The target is the DNA translocase FtsK from Paracoccaceae, possibly a single domain of it.

Target sequence: MTNTWAMWSKEDLQYAAAVGLTVLAQRGSTAFIQRNLGLGYNDAARLVERMEVEGILSKPSAVGKRDVLVGARGGNQ

Starting nanobody, numbered sequentially along the chain: QVQLVESGGGLVQAGDSLRLSCAASGRTSDLLAMGWFRQAPGKERERVASIAGVLGNTDYADSVKGRFTISRDNAKRTLYLQMNTLKPEDTAVYYCAAVDFSYRLYWGQGTQVTVSS

Modelled complex:
């Protein structure tokens, strides 16, 4: 086990996993996070909202779509 | 910088198995996640499988669940995709991808997988 992860809470580890999967897929819906991490709706929604607050995901559009603001899409890369 | 090099693609028949490898080099110590993507002619690139860096959570597209397995060997800095029971619709260029803590996304050059009937 590397020193990088040793001090992280379970929630922070779930968040890091969610961020990694979201940026790879360039998709960040609550359903995507539920499916990929095996979480209930409310837990997945909290991770999605945290990503929005932290600038990884946009606010949802009128049809509920969110853009990934980091990685390949040219945000603060 | 991270460089990713895929290998293991080829021409196989339906029902065959194939294992793809992705060798990672450079600053690979703190990747948030790695994954496999594919792009068939005339289609958008789609996620096939991914693995989270710390927790090791895996995810698969519905079309490959039960047939494909993603795994990694951290000591060798290598990501694998075991593809069993291949179908013609699995024909695509397969790409290895990784994301680091700075949210930089890295792609390999791709390896062609062709599955004939």
């Amino acid at each position: 086990m590397t020193n990088t992860w040793a001090m992280w809470s379970k929630e922070d580890l779930q968040y890091a996993a969610a961020v990694g999967l979201t940026v790879l897929a360039q998709r960040g819906s609550t359903a995507f996070i539920q499916r990929n991490l095996g979480l209930g709706y409310n837990d997945a929604a909290r991770l999605v909202e945290r990503m929005e607050v932290e600038g990884i995901l946009s606010k949802p559009s009128a049809v509920g779509k969110r853009d990934v603001l980091v990685g390949a899409r040219g945000g603060n890369q | 910088q991270v460089q990713l090099v895929e290998s293991g693609g080829g021409l196989v028949q339906a029902g065959d198995s194939l294992r793809l490898s992705c060798a990672a080099s450079g600053r690979t110590s703190d990747l948030l996640a790695m994954g496999w993507f594919r792009q068939a002619p005339g289609k958008e690139r789609e996620r096939v499988a991914s693995i989270a860096g710390v927790l090791g959570n895996t995810d698969y597209a519905d079309s490959v669940k039960g047939r494909f397995t993603i795994s990694r060997d951290n000591a060798k800095r290598t990501l694998y995709l075991q593809m069993n029971t291949l179908k013609p619709e699995d024909t695509a260029v397969y790409y290895c991808a990784a994301v680091d803590f700075s949210y930089r996304l890295y792609w390999g050059q791709g390896t062609q997988v062709t599955v004939s009937s």

All structures and effects described here are computed predictions, and none has been measured in the laboratory.

## Variant 1: N57L

N57L is disfavored by the calculation relative to the starting design. Binder N57, in CDR2, only grazes target N36 and L37, and with leucine in its place the complex cannot be modelled reliably. Such marginal contacts do not explain the loss, and the edit is dropped.

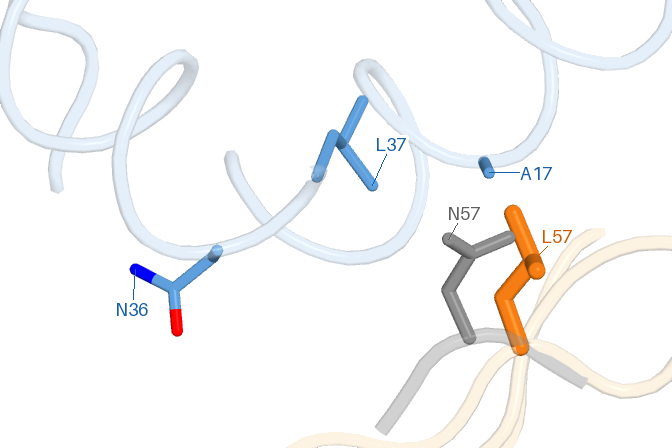
N57L near target A17, N36 and L37, with the old side chain in gray, the new one in orange and target residues in blue. These views use one predicted model apiece and draw its polar contacts as dashes; only those that persist from model to model count as bonds in the text.

## Variant 2: L32I+Y103F

The predicted effect of L32I+Y103F is negative. In the starting design, CDR1 residue L32 rests against target A16, V19 and G20, while CDR3 residue Y103 meets target V19, I56 and V70 and forms a backbone hydrogen bond with G71. Both edits are conservative, one moving a branch point and the other removing a hydroxyl, yet no dependable binding mode emerges. Neither can be blamed individually.

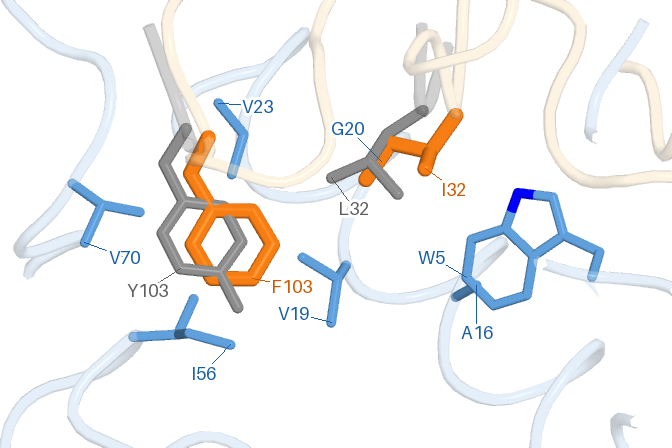
L32I+Y103F with target W5, A16, V19, G20, V23, I56 and V70.

## Variant 3: L55I

L55I performs about as well as the starting design in silico. The CDR2 leucine touches target L13 and Q14, whereas isoleucine makes no consistent contact, and neighboring binder V54 also loses target L13. These contacts appear to contribute little in this setting. The starting design remains the running best.

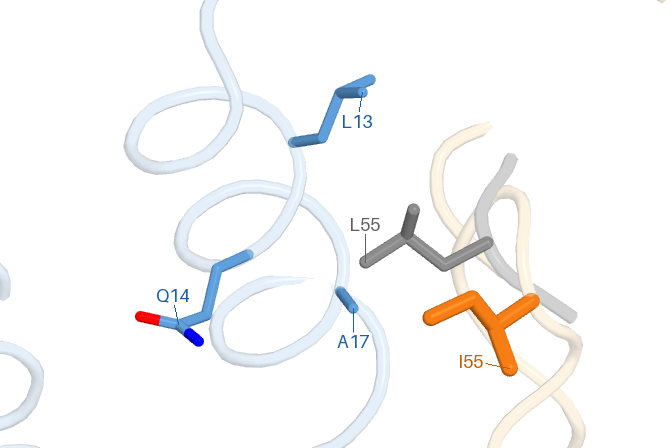
L55I beside target L13, Q14 and A17.

## Variant 4: M34V+A52S

M34V+A52S is strongly favored by the calculation. Binder position 34, in CDR1, only brushes target L24 with either side chain. In CDR2, A52 lies against target A17, whereas S52 meets L21, one helical turn along. Binder V54 gains target A16 and A17 and binder D59 gains target R35, although binder L32 lets go of target A16.

The pattern suggests that CDR2 settles more closely against the target helices. Position 34 usually faces the nanobody core, so valine could act indirectly, but the two effects cannot be separated. Both edits are carried forward in the new running best.

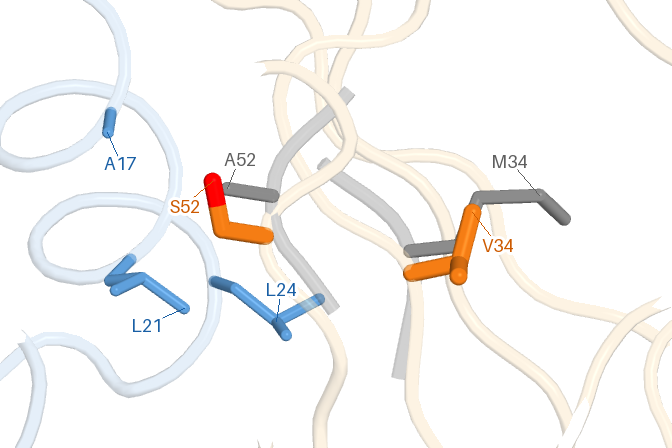
M34V+A52S with target A17, L21 and L24.

## Variant 5: G35M

G35M underperforms the running best by a wide margin in silico. Binder G35, at the end of CDR1, is in slight contact with target L24, and the methionine variant has no reliable placement on the target. Glycine may leave room for the target leucine that a side chain would take away.

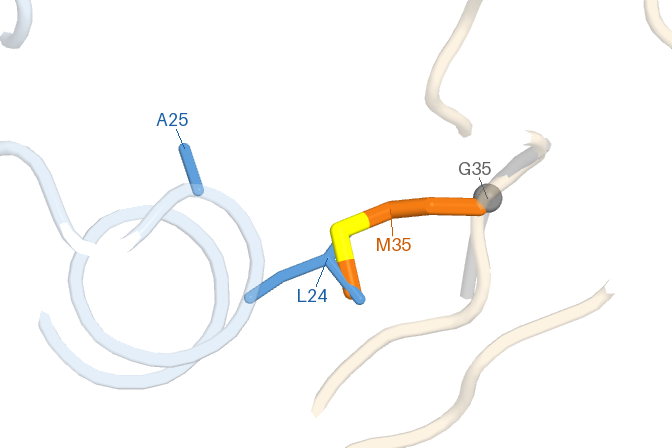
G35M, overlaid on the earlier design's pose, with target L24 and A25.

## Variant 6: G35D+V99F

For G35D+V99F, the predicted effect is strongly negative. Binder G35 borders target L24, and V99 in CDR3 sits against target V23 and L24; after the edits, the binding mode is uncertain. Aspartate would bring charge to a nonpolar patch, and phenylalanine could crowd it. The result is consistent with a need for space at binder position 35, but does not isolate either edit.

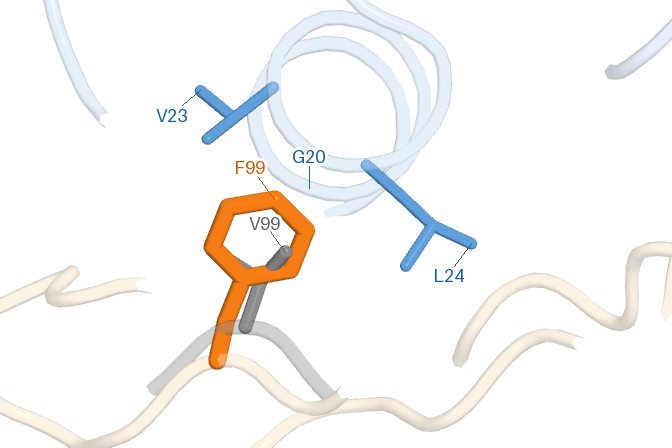
V99F, overlaid on the earlier design's pose, with target G20, V23 and L24.

## Variant 7: L31R+A33D

The calculation heavily disfavors L31R+A33D. Both sites are in CDR1, where L31 lightly touches target W5 and A33 fits against target G20, L21 and L24. The variant yields no trustworthy complex. Burying a carboxylate against this nonpolar helix face is a plausible cause, though the arginine may also contribute.

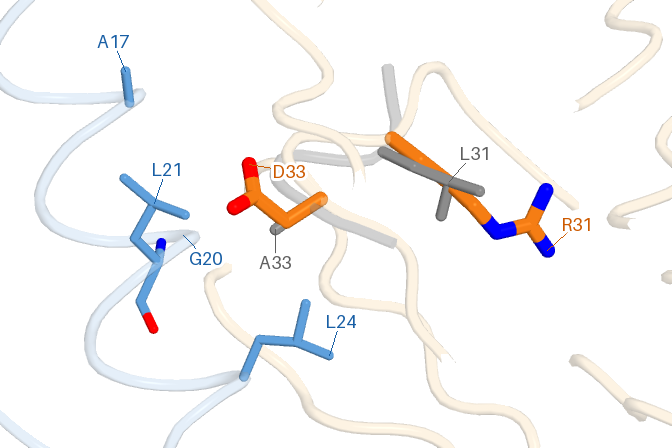
L31R+A33D with target A17, G20, L21 and L24.

## Variant 8: D59S

D59S underperforms in silico. Binder D59, in CDR2, contacts target R35 and N36 and forms a salt bridge with the arginine. Serine stays against N36 and hydrogen-bonds to it, but gives up R35, and the backbone hydrogen bond from binder Y60 to R35 disappears too. Amid other small shifts in packing, the likeliest reading is that a neutral hydrogen bond cannot replace the charge pair, so aspartate is retained.

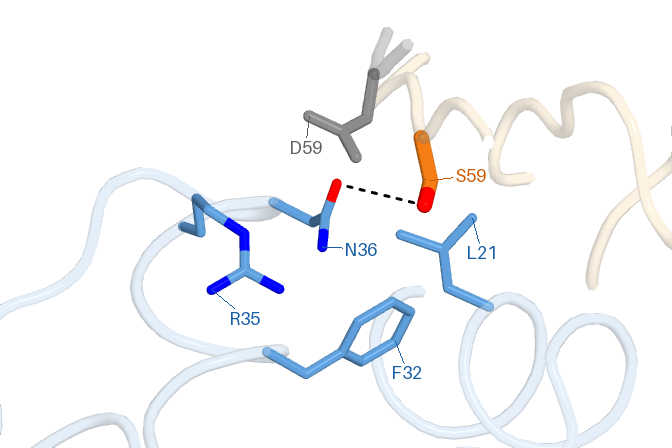
D59S with target L21, F32, R35 and N36.

## Variant 9: A33V+V54I

A33V+V54I has a large negative predicted effect. Binder A33 faces target G20, L21 and L24, and binder V54 nestles among target W5, L13, A16 and A17. Each edit adds a little nonpolar bulk, and together they leave the complex poorly defined. One or both sites may already be full: the glycine and alanines of the target helix allow a close approach that larger side chains could obstruct.

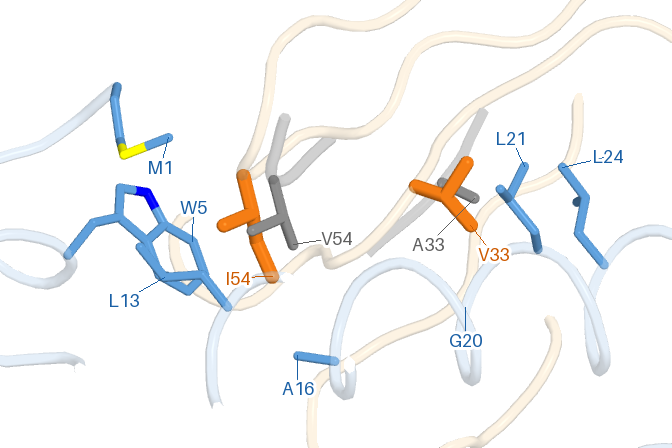
A33V+V54I with target M1, W5, L13, A16, G20, L21 and L24.

## Variant 10: L32W

L32W is strongly disfavored by the calculation. In the running best, binder L32 touches target W5 and G20; tryptophan instead covers A16, V19 and G20. Some contacts appear elsewhere, but binder A33 loses target L21, V54 loses target A17, and D59 loses its packing with target R35. The large ring seems to shift the nanobody on the helix at the expense of its neighbors' fit.

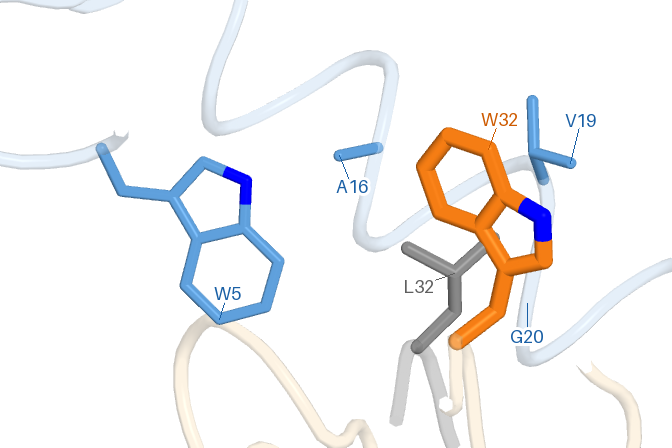
L32W against target W5, A16, V19 and G20.

## Variant 11: L31N

L31N outperforms the running best in silico. The CDR1 leucine only skims target W5, and asparagine has no persistent target contact. Elsewhere, binder framework residue R47 gains a hydrogen bond to target N36 and is no longer close to the like-charged target R27, while binder F101 loses target W8.

A polar residue may suit this peripheral site better than leucine, although the local contacts do not explain the improvement. L31N joins M34V+A52S in the running best.

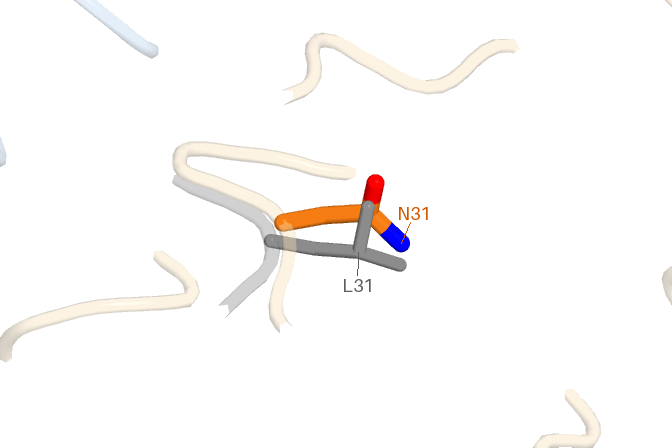
L31N, with no target residue close enough to be drawn.

## Variant 12: L55Y

The predicted effect of L55Y is strongly negative. Tyrosine keeps the binder leucine's contacts with target L13, Q14 and A17 and adds a hydrogen bond to the Q14 backbone. Binder residues 105 to 107 also pick up target Q26, G75 and N76. However, the rest of CDR2 suffers: S52, N57 and D59 lose their packing with target L21, L37 and R35, respectively. Since isoleucine was tolerated earlier, the ring's bulk may be what displaces the loop.

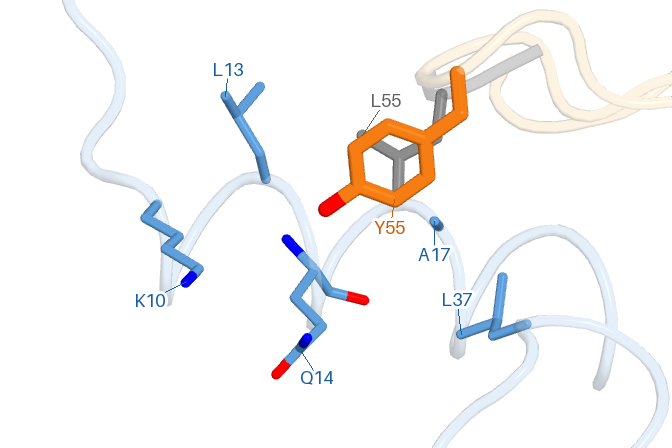
L55Y with target K10, L13, Q14, A17 and L37.

## Variant 13: A97G+L105D

A97G+L105D falls far behind the running best in silico. Both CDR3 positions face target L24, A97 at the fringe and L105 in direct contact, and the variant cannot be placed with confidence. Aspartate would replace a hydrophobic partner of L24 with a charge, while glycine could loosen the base of the loop. Their separate contributions are unknown.

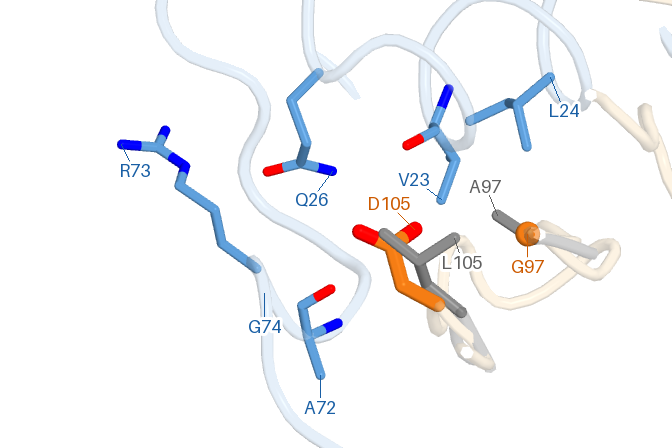
A97G+L105D, overlaid on the earlier design's pose, with target V23, L24, Q26, A72, R73 and G74.

## Variant 14: S50N

The calculation is essentially indifferent to S50N. Binder S50, in CDR2, lies just within reach of target L21, L24 and N36, and asparagine forms a hydrogen bond with N36. At the same time, binder R47 loses its own bond to N36 and moves near target F32 and the like-charged R27, and binder S52 loses target L21. One hydrogen bond seems simply to replace another, and the edit is not kept.

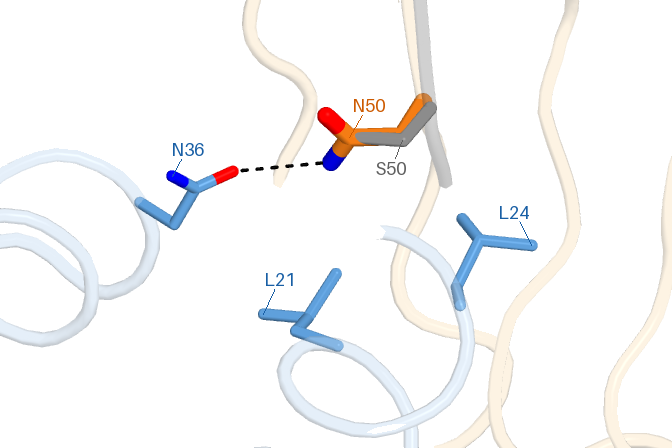
S50N with target L21, L24 and N36.

## Variant 15: Y103I

Y103I has a roughly neutral predicted effect. The CDR3 tyrosine spans target V19, I56 and V70, whereas isoleucine keeps V19 and trades the others for V23. Binder Y106 and W107 gain contacts with G75 and N76 in the target's tail. An aromatic ring thus appears dispensable here, perhaps because either side chain finds nonpolar partners. The running best keeps tyrosine.

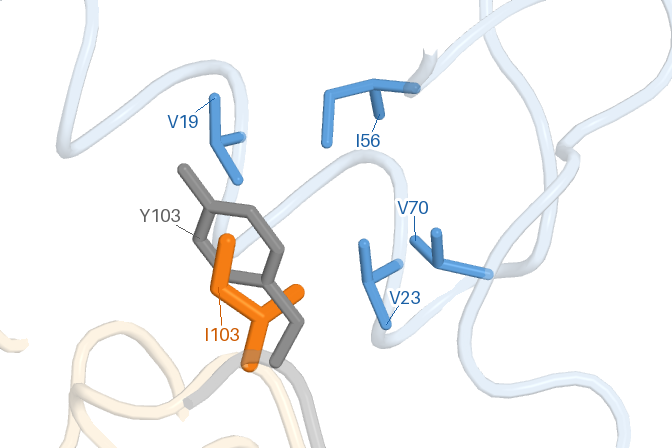
Y103I with target V19, V23, I56 and V70.

## Variant 16: L32P

L32P markedly underperforms in silico. Binder L32 lies over target G20, while proline contacts A16 instead. CDR3 gains contacts with target W8, A16 and G20, but binder Y103 loses target I56, V54 loses target A16, and the hydrogen bond from R47 to target N36 breaks. Proline's constrained backbone may reshape CDR1. Together with the tryptophan result, this suggests that the site depends on leucine's shape as well as its hydrophobicity.

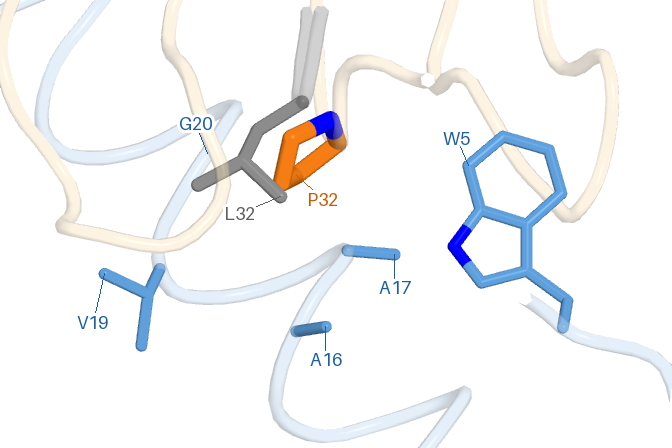
L32P with target W5, A16, A17, V19 and G20.

## Variant 17: S52L+L55K

S52L+L55K is sharply disfavored by the calculation. Leucine at binder position 52 still touches target L21, but lysine at 55 holds none of the former contacts with target L13, Q14 and A17. Binder A33, V54 and N57 also lose target L21, A17 and L37, respectively. Added bulk at 52 could push CDR2 away, and lysine could prefer solvent, but neither edit is examined alone.

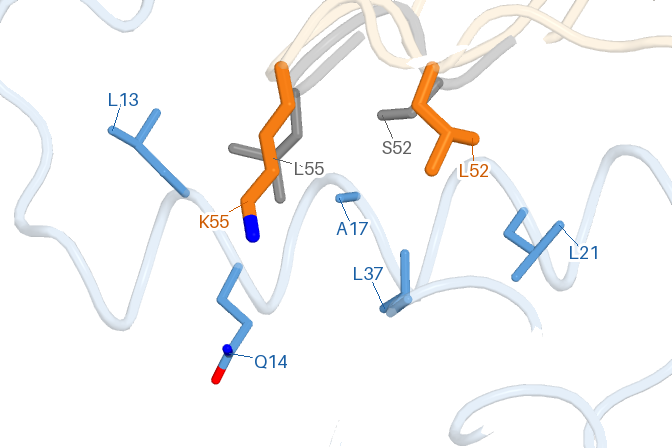
S52L+L55K with target L13, Q14, A17, L21 and L37.

## What the predictions favor

The best design overall is L31N+M34V+A52S, which has a confidently modelled interface and far outperforms the starting nanobody in silico.

Final sequence: QVQLVESGGGLVQAGDSLRLSCAASGRTSDNLAVGWFRQAPGKERERVASISGVLGNTDYADSVKGRFTISRDNAKRTLYLQMNTLKPEDTAVYYCAAVDFSYRLYWGQGTQVTVSS

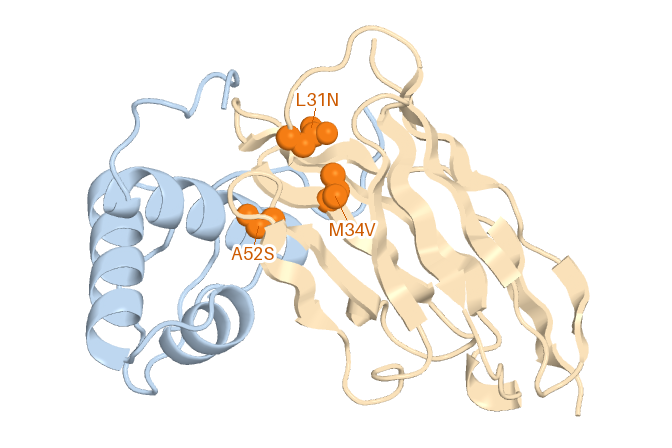
The whole final complex, with the target in pale blue, the binder in pale orange and side chains that differ from the start as orange spheres.

The predictions favor a close, largely nonpolar fit along the target helix from L13 to L24. Binder L32 covers target G20, a small A33 meets G20, L21 and L24, and V54 sits among W5, L13, A16 and A17. Target L24 is surrounded by binder F37, V99 and L105, with G35 apparently leaving it room. In CDR3, F101 reaches target W5, and position 103 accepts either tyrosine or isoleucine against target V19.

At the polar edge, the calculation prefers aspartate at binder position 59, opposite target R35. That arginine also forms a salt bridge with binder D62 and a hydrogen bond with the Y60 backbone, while binder R47 bonds to target N36 despite lying near R35's like charge. Asparagine is preferred to leucine at peripheral binder position 31, V34 and S52 are favored as a pair, and a medium-sized aliphatic residue suits position 55.

The changes to avoid are a long side chain at binder position 35, tryptophan or proline at 32, tyrosine at 55, leucine at 57 and loss of the acid at 59. Added charge or bulk at 33, 52, 54, 99 and 105 also looks unfavorable, though that evidence comes only from paired edits. A new hydrogen bond brings no predicted gain where it comes at the cost of existing contacts.